The target was the replication initiation protein RepC from Erythrobacter donghaensis.

Target sequence: MTRKEAHLLFTSGREFIPATDDHQDWIIAACDIGKKLNINPRLMAKGFETLGIEQMLWGLHIVQWRVTEGMIDKNAGAYFNGMLRKAQTNELDLDRTIWGIRTEMGLRN

Starting nanobody, numbered sequentially along the chain: DVQLVESGGGLVQPGGSLRLSCAYSGSISSIYSFDWYRQAPGKERELVAGIRRIKDTGADSTNYADSVKGRFTISRDSAKNTVYLQMNSLKPEDTAVYYCNAESIKNYKPHYYWGQGTQVTVSS

This is the structural model for those sequences.
Amino acid sequence: MTRKEAHLLFTSGREFIPATDDHQDWIIAACDIGKKLNINPRLMAKGFETLGIEQMLWGLHIVQWRVTEGMIDKNAGAYFNGMLRKAQTNELDLDRTIWGIRTEMGLRN
Amino acid sequence: DVQLVESGGGLVQPGGSLRLSCAYSGSISSIYSFDWYRQAPGKERELVAGIRRIKDTGADSTNYADSVKGRFTISRDSAKNTVYLQMNSLKPEDTAVYYCNAESIKNYKPHYYWGQGTQVTVSS
Repeated sequence: MTRKEAHLLFTSGREFIPATDDHQDWIIAACDIGKKLNINPRLMAKGFETLGIEQMLWGLHIVQWRVTEGMIDKNAGAYFNGMLRKAQTNELDLDRTIWGIRTEMGLRN
Repeated sequence: DVQLVESGGGLVQPGGSLRLSCAYSGSISSIYSFDWYRQAPGKERELVAGIRRIKDTGADSTNYADSVKGRFTISRDSAKNTVYLQMNSLKPEDTAVYYCNAESIKNYKPHYYWGQGTQVTVSS
């Protein structure tokens, strides 16, 4: 997933797409999503440790997008924690999830 | 290391106002964001307001929880190394321990620093 691809895909979250490919900017962007979603800092730190910088950013963009689309009830933190549990058991496949989102957006043409 | 000390909490009637202060010191050059959190008894700690400097302009960017928008204002005085939370039109549901948090990035890792908290009680 590139910043250009994310810009086309995550239309409700464009403000959280980092301005550069510098990973310091990617960390800041991820933290900004976490604040908007009210994900506690302890869970955020666990996320960076589990996923690394790239999957953390795109994972949080997926959560932000699903919240905006009304697919998550009240607790973005619980959804994100579930994503981390899948990552810890090698069951997380963000590329497949992103492909599914692209398909959903195409069906809305 | 970064030290944060909150002050300004207390007991206030509904509709009243308080101003919280967070004095920060130590290795502050890598801090990019300050936030106020609160935790009511039996509830999870929640973000109330945040402030960070926009990299190239030096202007501050702020954000607020929906429950406090229009009533609370976060601000920063860099000359005094202090972040403020002005709380107006206080309600009983604002009762909580309020915590100052600072975020920094060192060696591509986020670090979080917390104060000890200050109690705010809004009671009729």

All structures and binding effects described here were computed rather than measured, and may be mistaken.

## Mutant 1: Pro110Ala/Tyr112Arg

The CDR3 double mutant Pro110Ala/Tyr112Arg was predicted to bind far worse than the starting design. The binder's Pro110 had rested against target Ile27 and Phe48, and its Tyr112 against target Pro41 and Ala45. The mutant could not be placed reliably on the target. Shrinking one side chain and charging the other may have spoiled this nonpolar contact, although their effects could not be separated.

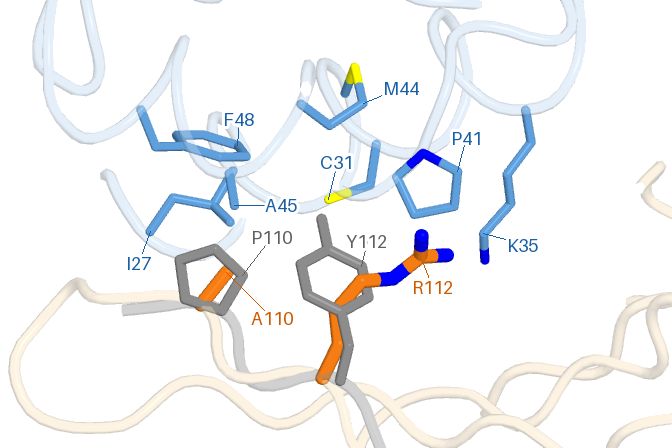
Pro110Ala/Tyr112Arg is shown near target Ile27, Pro41, Ala45 and Phe48, with old side chains in gray, new ones in orange and target residues in blue. Dashes in these pictures mark polar contacts in a single prediction; a bond that most other predictions lack is treated as absent in the text.

## Mutant 2: Arg52Met

Arg52Met, in CDR2, made a far poorer predicted binder than the starting design. The arginine had formed a salt bridge with target Asp32, and with methionine no dependable binding mode emerged. Methionine is also long and flexible but has no charge, which suggested that the charge mattered.

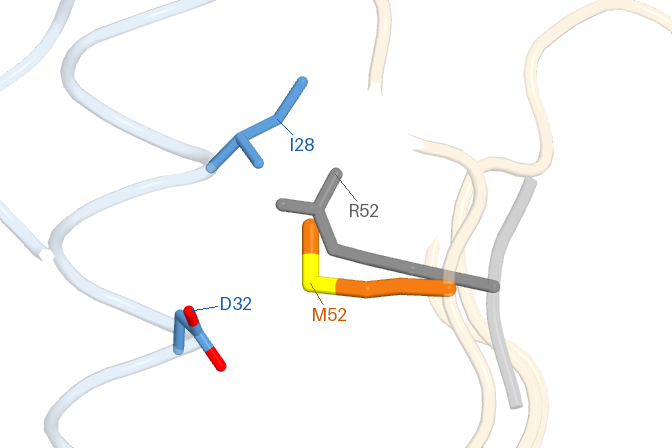
Arg52Met is shown beside target Ile28 and Asp32.

## Mutant 3: Arg52Lys

With Arg52Lys, the modelled interaction was essentially unchanged. Lysine preserved the salt bridge to target Asp32, so a positive charge on a long side chain appeared to suffice, without arginine's guanidinium group. The starting design remained the running best.

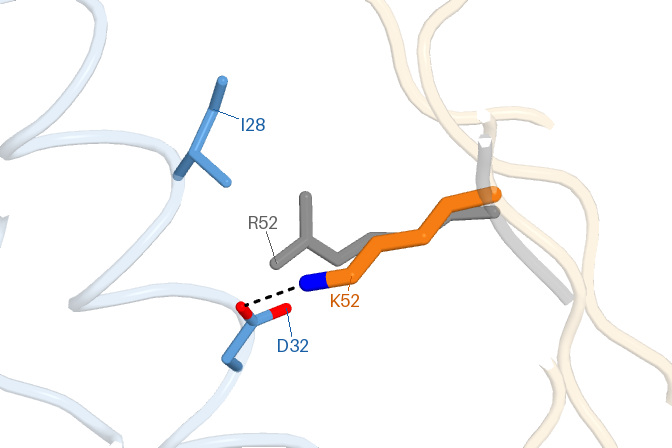
Arg52Lys is shown with target Ile28 and Asp32.

## Mutant 4: Arg52Lys/Pro110Phe

Arg52Lys/Pro110Phe came out far behind the running best in the prediction. No trustworthy complex was obtained. Because Arg52Lys had been tolerated alone, Pro110Phe was the likely cause. Phenylalanine is nonpolar, but it may have been too bulky for proline's place against target Ile27 and Phe48, or the loop may have depended on proline's constrained backbone.

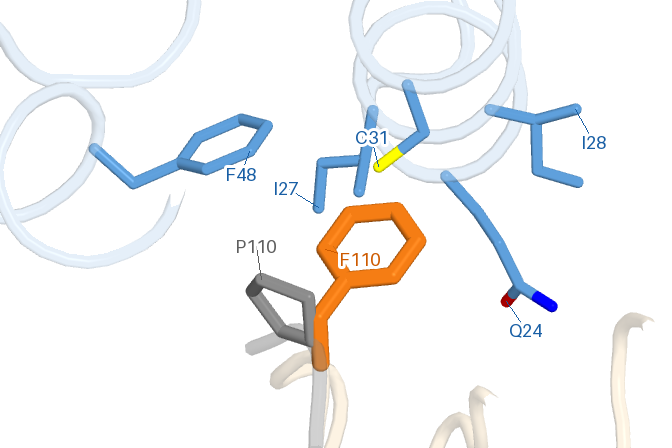
Pro110Phe is shown near target Ile27 and Phe48, with the mutant laid onto the earlier design's pose.

## Mutant 5: Tyr32Lys

The CDR1 mutation Tyr32Lys weakened the modelled interaction. Tyrosine had packed against target Ile28, whereas lysine only grazed target Gln24. The binder's Glu103 gained a contact with target Cys31, but this apparently did not compensate for uncovering the nonpolar isoleucine, and the mutation was not kept.

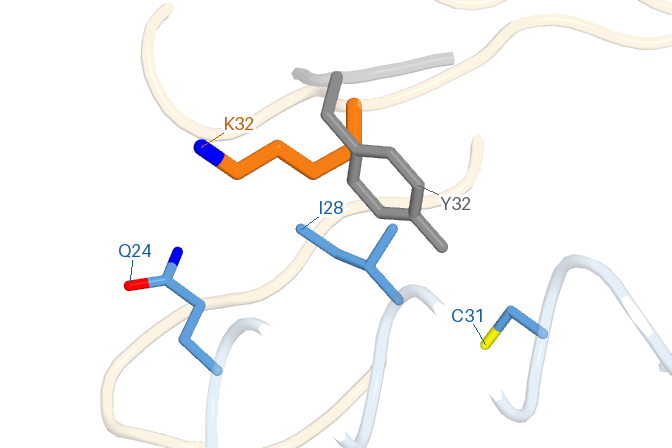
Tyr32Lys is shown with target Gln24, Ile28 and Cys31.

## Mutant 6: Tyr108Phe

Tyr108Phe, in CDR3, was predicted to bind about as well as the running best. Tyrosine had lain against target His23 and Gln24, and phenylalanine retained only the His23 contact. Neither the hydroxyl nor the contact with Gln24 seemed to contribute much, and the starting design stayed in place.

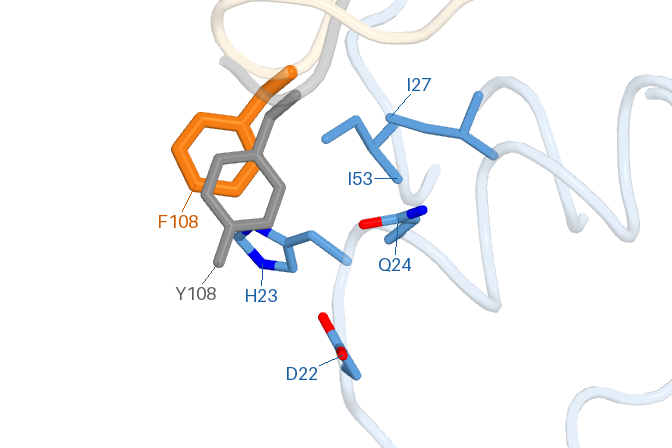
Tyr108Phe is shown near target His23 and Gln24.

## Mutant 7: Tyr112Phe

Tyr112Phe came out ahead of the starting design in the prediction. Tyrosine had contacted target Pro41 and Ala45, while phenylalanine contacted Cys31 and Ala45. These surroundings are largely nonpolar, so removing the hydroxyl plausibly let the ring settle without the cost of burying a polar group. This mutant became the running best.

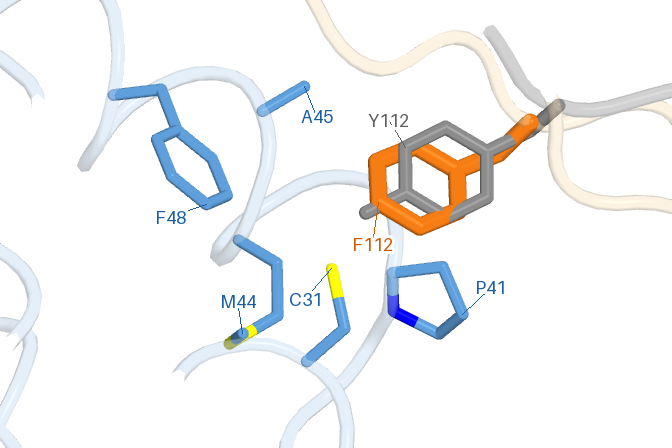
Tyr112Phe is shown among target Cys31, Pro41, Met44, Ala45 and Phe48.

## Mutant 8: Arg52Tyr/Glu103Tyr

Arg52Tyr/Glu103Tyr was a poorer predicted binder than the running best. It removed the salt bridges from the binder's Arg52 to target Asp32 and from its CDR3 residue Glu103 to target Lys35. The nanobody adopted a different pose, with Tyr52 against target Gly52 and Tyr103 against target Ile27, Phe48 and Ile53. With two mutations and a rearranged complex, neither tyrosine could be judged separately.

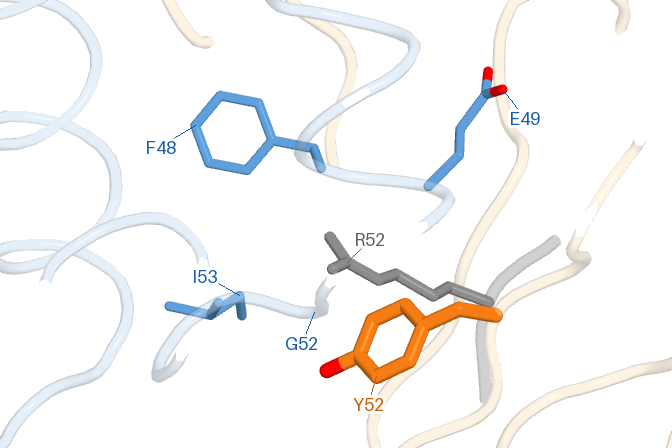
Arg52Tyr is shown near target Phe48, Glu49, Gly52 and Ile53, with the old binder laid onto the new pose.

## Mutant 9: Tyr108Glu

Tyr108Glu left predicted binding at about the level of the running best. Glutamate no longer touched target Gln24, but it stayed against His23 and formed a hydrogen bond with it. That an acid could stand in for an aromatic ring suggested a permissive position. The mutation was not carried forward.

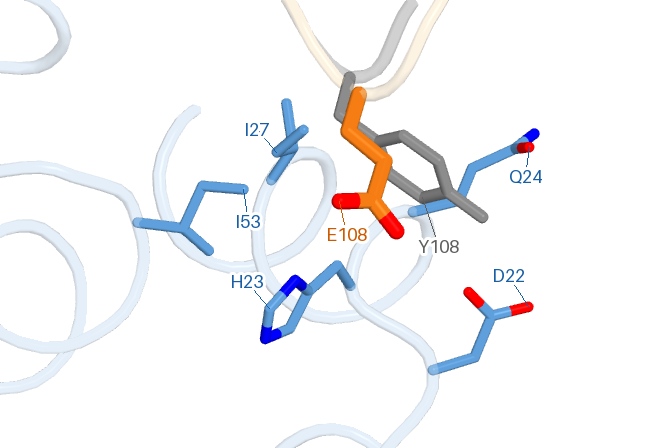
Tyr108Glu is shown beside target His23 and Gln24.

## Mutant 10: Arg52Tyr/Ile105Asn

The modelled interaction became far weaker with Arg52Tyr/Ile105Asn. The binder's Arg52 had paired with target Asp32, and its Ile105, in CDR3, had packed against target Gln24, Ile27 and Ile28. The mutant's position on the target was left uncertain. Either losing the charge or setting a polar amide against two isoleucines could have been responsible.

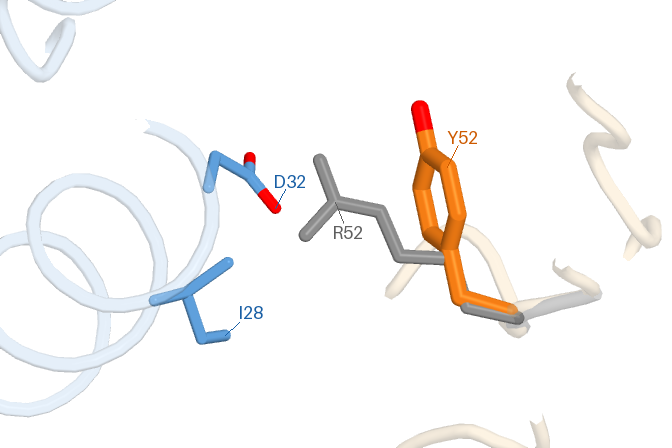
Arg52Tyr is shown near target Ile28 and Asp32, with the mutant laid onto the earlier design's pose.

## Mutant 11: Tyr32Gly/Arg52Asp

Tyr32Gly/Arg52Asp was predicted to bind far worse than the running best. No convincing complex was found. Glycine left no side chain to cover target Ile28, and in the earlier pose aspartate would have put a negative charge near target Asp32. Both changes were plausibly harmful, but their shares were unknown.

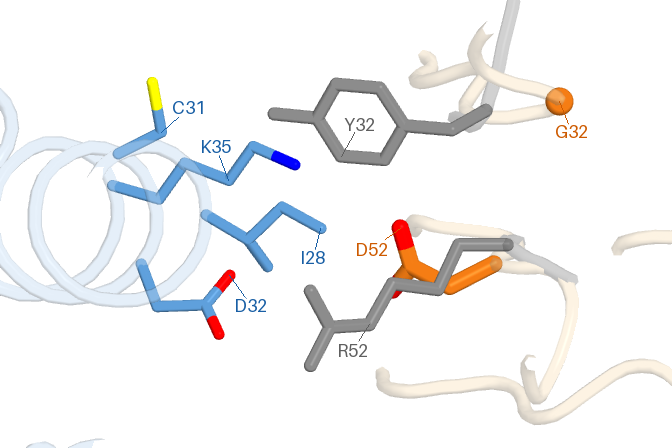
Tyr32Gly/Arg52Asp is shown near target Ile28 and Asp32, with the mutant laid onto the earlier design's pose.

## Mutant 12: Tyr32Lys/Glu103Leu

Tyr32Lys/Glu103Leu was a far better predicted binder than the running best. Lysine again gave up tyrosine's contact with target Ile28 and only brushed Gln24. Leucine exchanged glutamate's salt bridge to target Lys35 for packing against Cys31, and the binder's Ser33 lost its hydrogen bond to that lysine.

Since Tyr32Lys alone had been unfavorable in the starting design, Glu103Leu was the likelier source of the gain, although it was never tested singly. A salt bridge must repay the cost of stripping water from its charges, and a nonpolar side chain may have suited the surface around target Cys31 better. Both mutations entered the running best, joining Tyr112Phe.

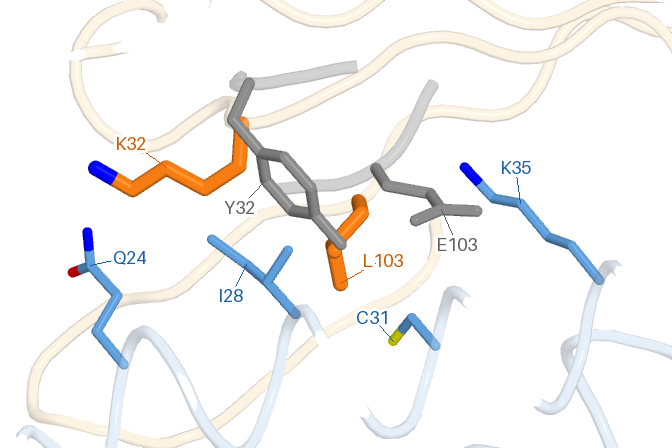
Tyr32Lys/Glu103Leu is shown with target Gln24, Ile28, Cys31 and Lys35.

## Mutant 13: Tyr108Asn

Tyr108Asn made no appreciable difference to the modelled interaction. Asparagine kept the contact with target His23 but not that with Gln24, which instead gained a hydrogen bond from the binder's Lys32. Aromatic, acidic and neutral polar residues had now all performed alike at this position, and the tyrosine was retained.

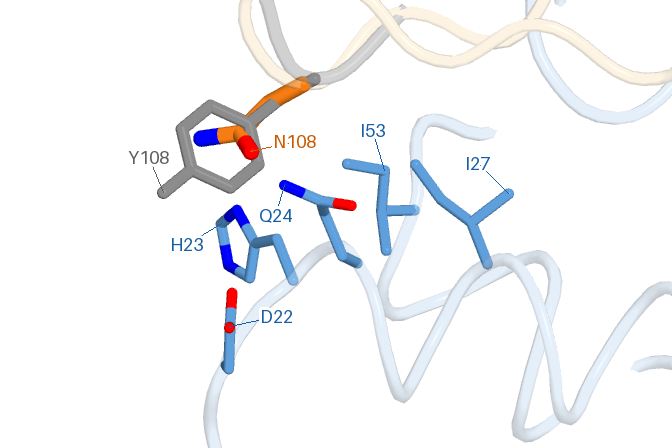
Tyr108Asn is shown near target His23 and Gln24.

## Mutant 14: Ser33Met

Ser33Met, in CDR1, strengthened the modelled interaction. In the running best, serine had made only marginal contact with target Lys35, whereas methionine reached Ile28, Cys31 and Lys35. The binder's Lys32 also came to rest on target Ile28, and its framework residue Asn63 gained a hydrogen bond to target Lys35. The longer, nonpolar side chain probably filled space that serine had left empty. The mutation was carried forward.

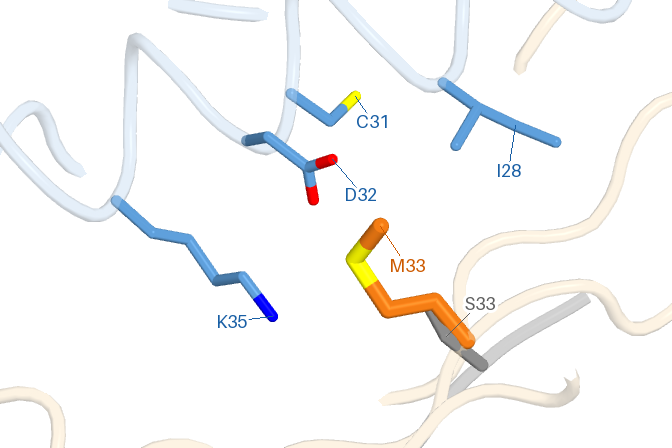
Ser33Met is shown with target Ile28, Cys31, Asp32 and Lys35.

## Mutant 15: Ile105Leu

Ile105Leu came out behind the running best in the prediction. Leucine maintained the contacts with target Gln24 and Ile27 but lost the one with Ile28. The two isomers have the same size and similar hydrophobicity, so shape was the probable explanation, with isoleucine's branch near the backbone fitting this surface more closely.

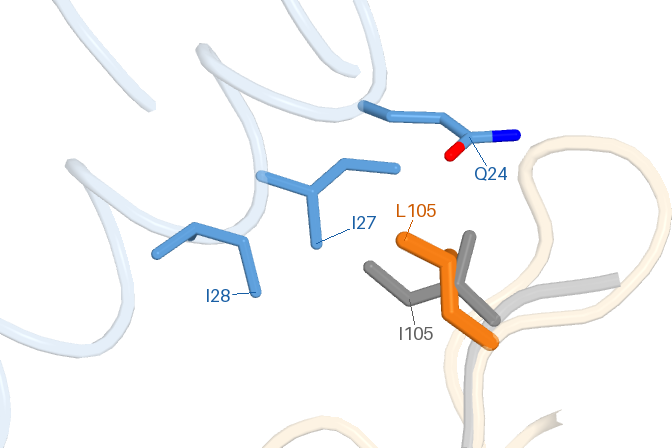
Ile105Leu is shown against target Gln24, Ile27 and Ile28.

## Mutant 16: Phe112Ile

Phe112Ile was predicted to bind far worse than the running best. By this stage phenylalanine packed against target Cys31, Pro41, Met44 and Ala45, but isoleucine scarcely reached Pro41. The binder's Lys32 and Arg52 also lost contact with target Ile28, and its Asn63 lost the hydrogen bond to target Lys35. Hydrophobicity alone seemed insufficient here, and the ring's reach may have helped to seat the wider interface.

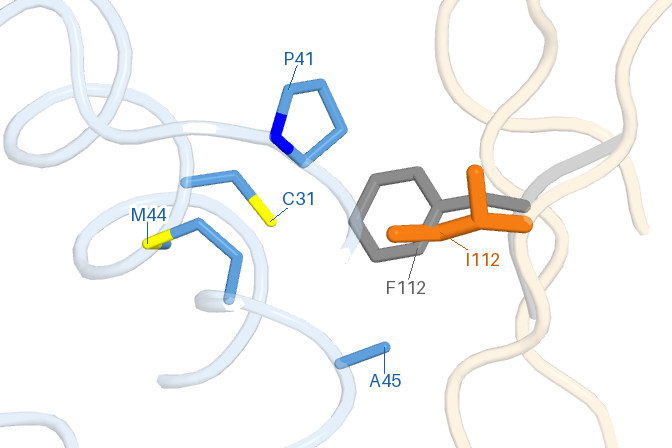
Phe112Ile is shown among target Cys31, Pro41, Met44 and Ala45.

## Mutant 17: Asp35Phe

With Asp35Phe, in CDR1, the modelled interaction became far weaker. The binder's aspartate had formed a salt bridge with target Lys35. The mutant bound in another pose, which placed the phenylalanine against target Ile53. Unlike Glu103, this acid may have been needed to hold the original orientation, although the bulk of the ring could also have forced the move.

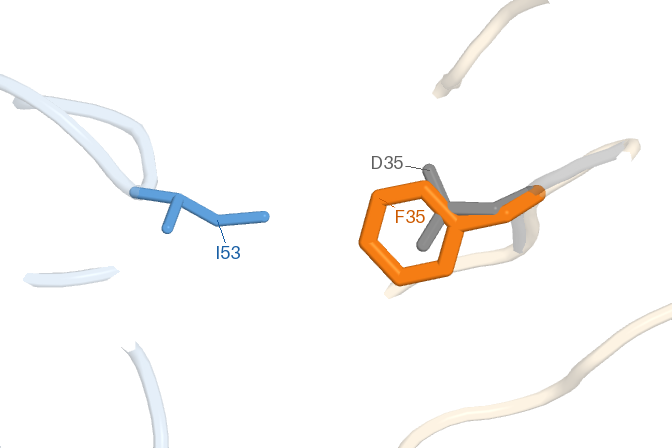
Asp35Phe is shown with target Ile53, with the old binder laid onto the new pose.

## Mutant 18: Pro110Lys

Pro110Lys fell far behind the running best in the prediction. Proline's contacts with target Ile27 and Phe48 gave way to a complex that could not be modelled with confidence. A charged side chain is poorly suited to those neighbors, but mutants carrying alanine or phenylalanine here had fared similarly, suggesting a need for proline's compact shape or rigidity.

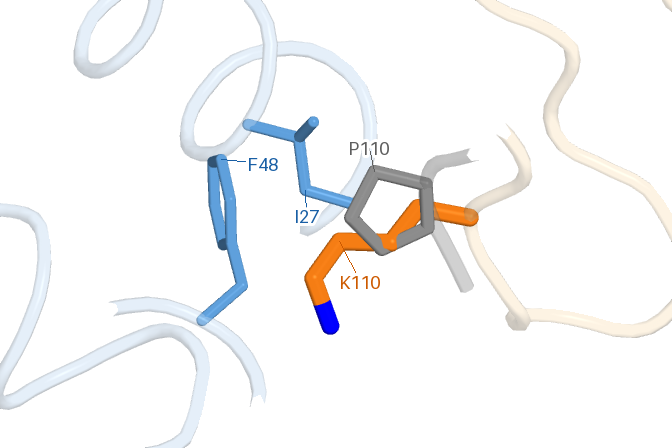
Pro110Lys is shown near target Ile27 and Phe48.

## The best design and what RepC favored

The best design overall was mutant 14, which carried Tyr32Lys/Ser33Met/Glu103Leu/Tyr112Phe. It was predicted to bind far better than the starting nanobody, and its interface was modelled with confidence.

Final sequence: DVQLVESGGGLVQPGGSLRLSCAYSGSISSIKMFDWYRQAPGKERELVAGIRRIKDTGADSTNYADSVKGRFTISRDSAKNTVYLQMNSLKPEDTAVYYCNALSIKNYKPHFYWGQGTQVTVSS

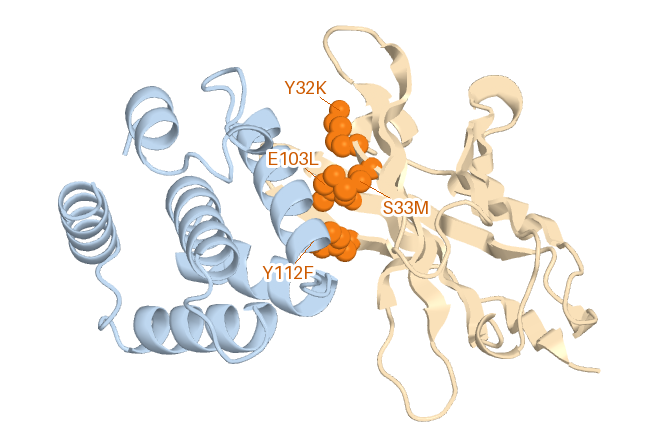
The whole final complex is shown with the target in pale blue, the binder in pale orange and the side chains that differ from the start as orange spheres.

The predictions favored close nonpolar packing on the target's helices. On the binder, this meant phenylalanine at 112 against target Cys31, Pro41, Met44 and Ala45, proline at 110 against Ile27 and Phe48, and isoleucine at 105 against Gln24, Ile27 and Ile28. Methionine at binder position 33, and probably leucine at 103, improved the packing around target Cys31.

Two charge pairs were also favored: arginine or lysine at binder position 52 opposite target Asp32, and aspartate at binder position 35 opposite target Lys35. The final model also paired the binder's Lys55 with target Asp25 and placed framework Tyr37 and Trp114 on target Pro41, but these residues were never varied. Binder position 108 accepted every replacement tried, while lysine at 32 had shown no benefit by itself.

The predictions argued against removing the binder's charges at 35 or 52, replacing its Pro110, or exchanging the well-fitted side chains at 105 and 112 for others that were merely hydrophobic. They did not favor preserving every polar contact, since a large predicted gain came as the Glu103 salt bridge gave way to nonpolar packing on target Cys31.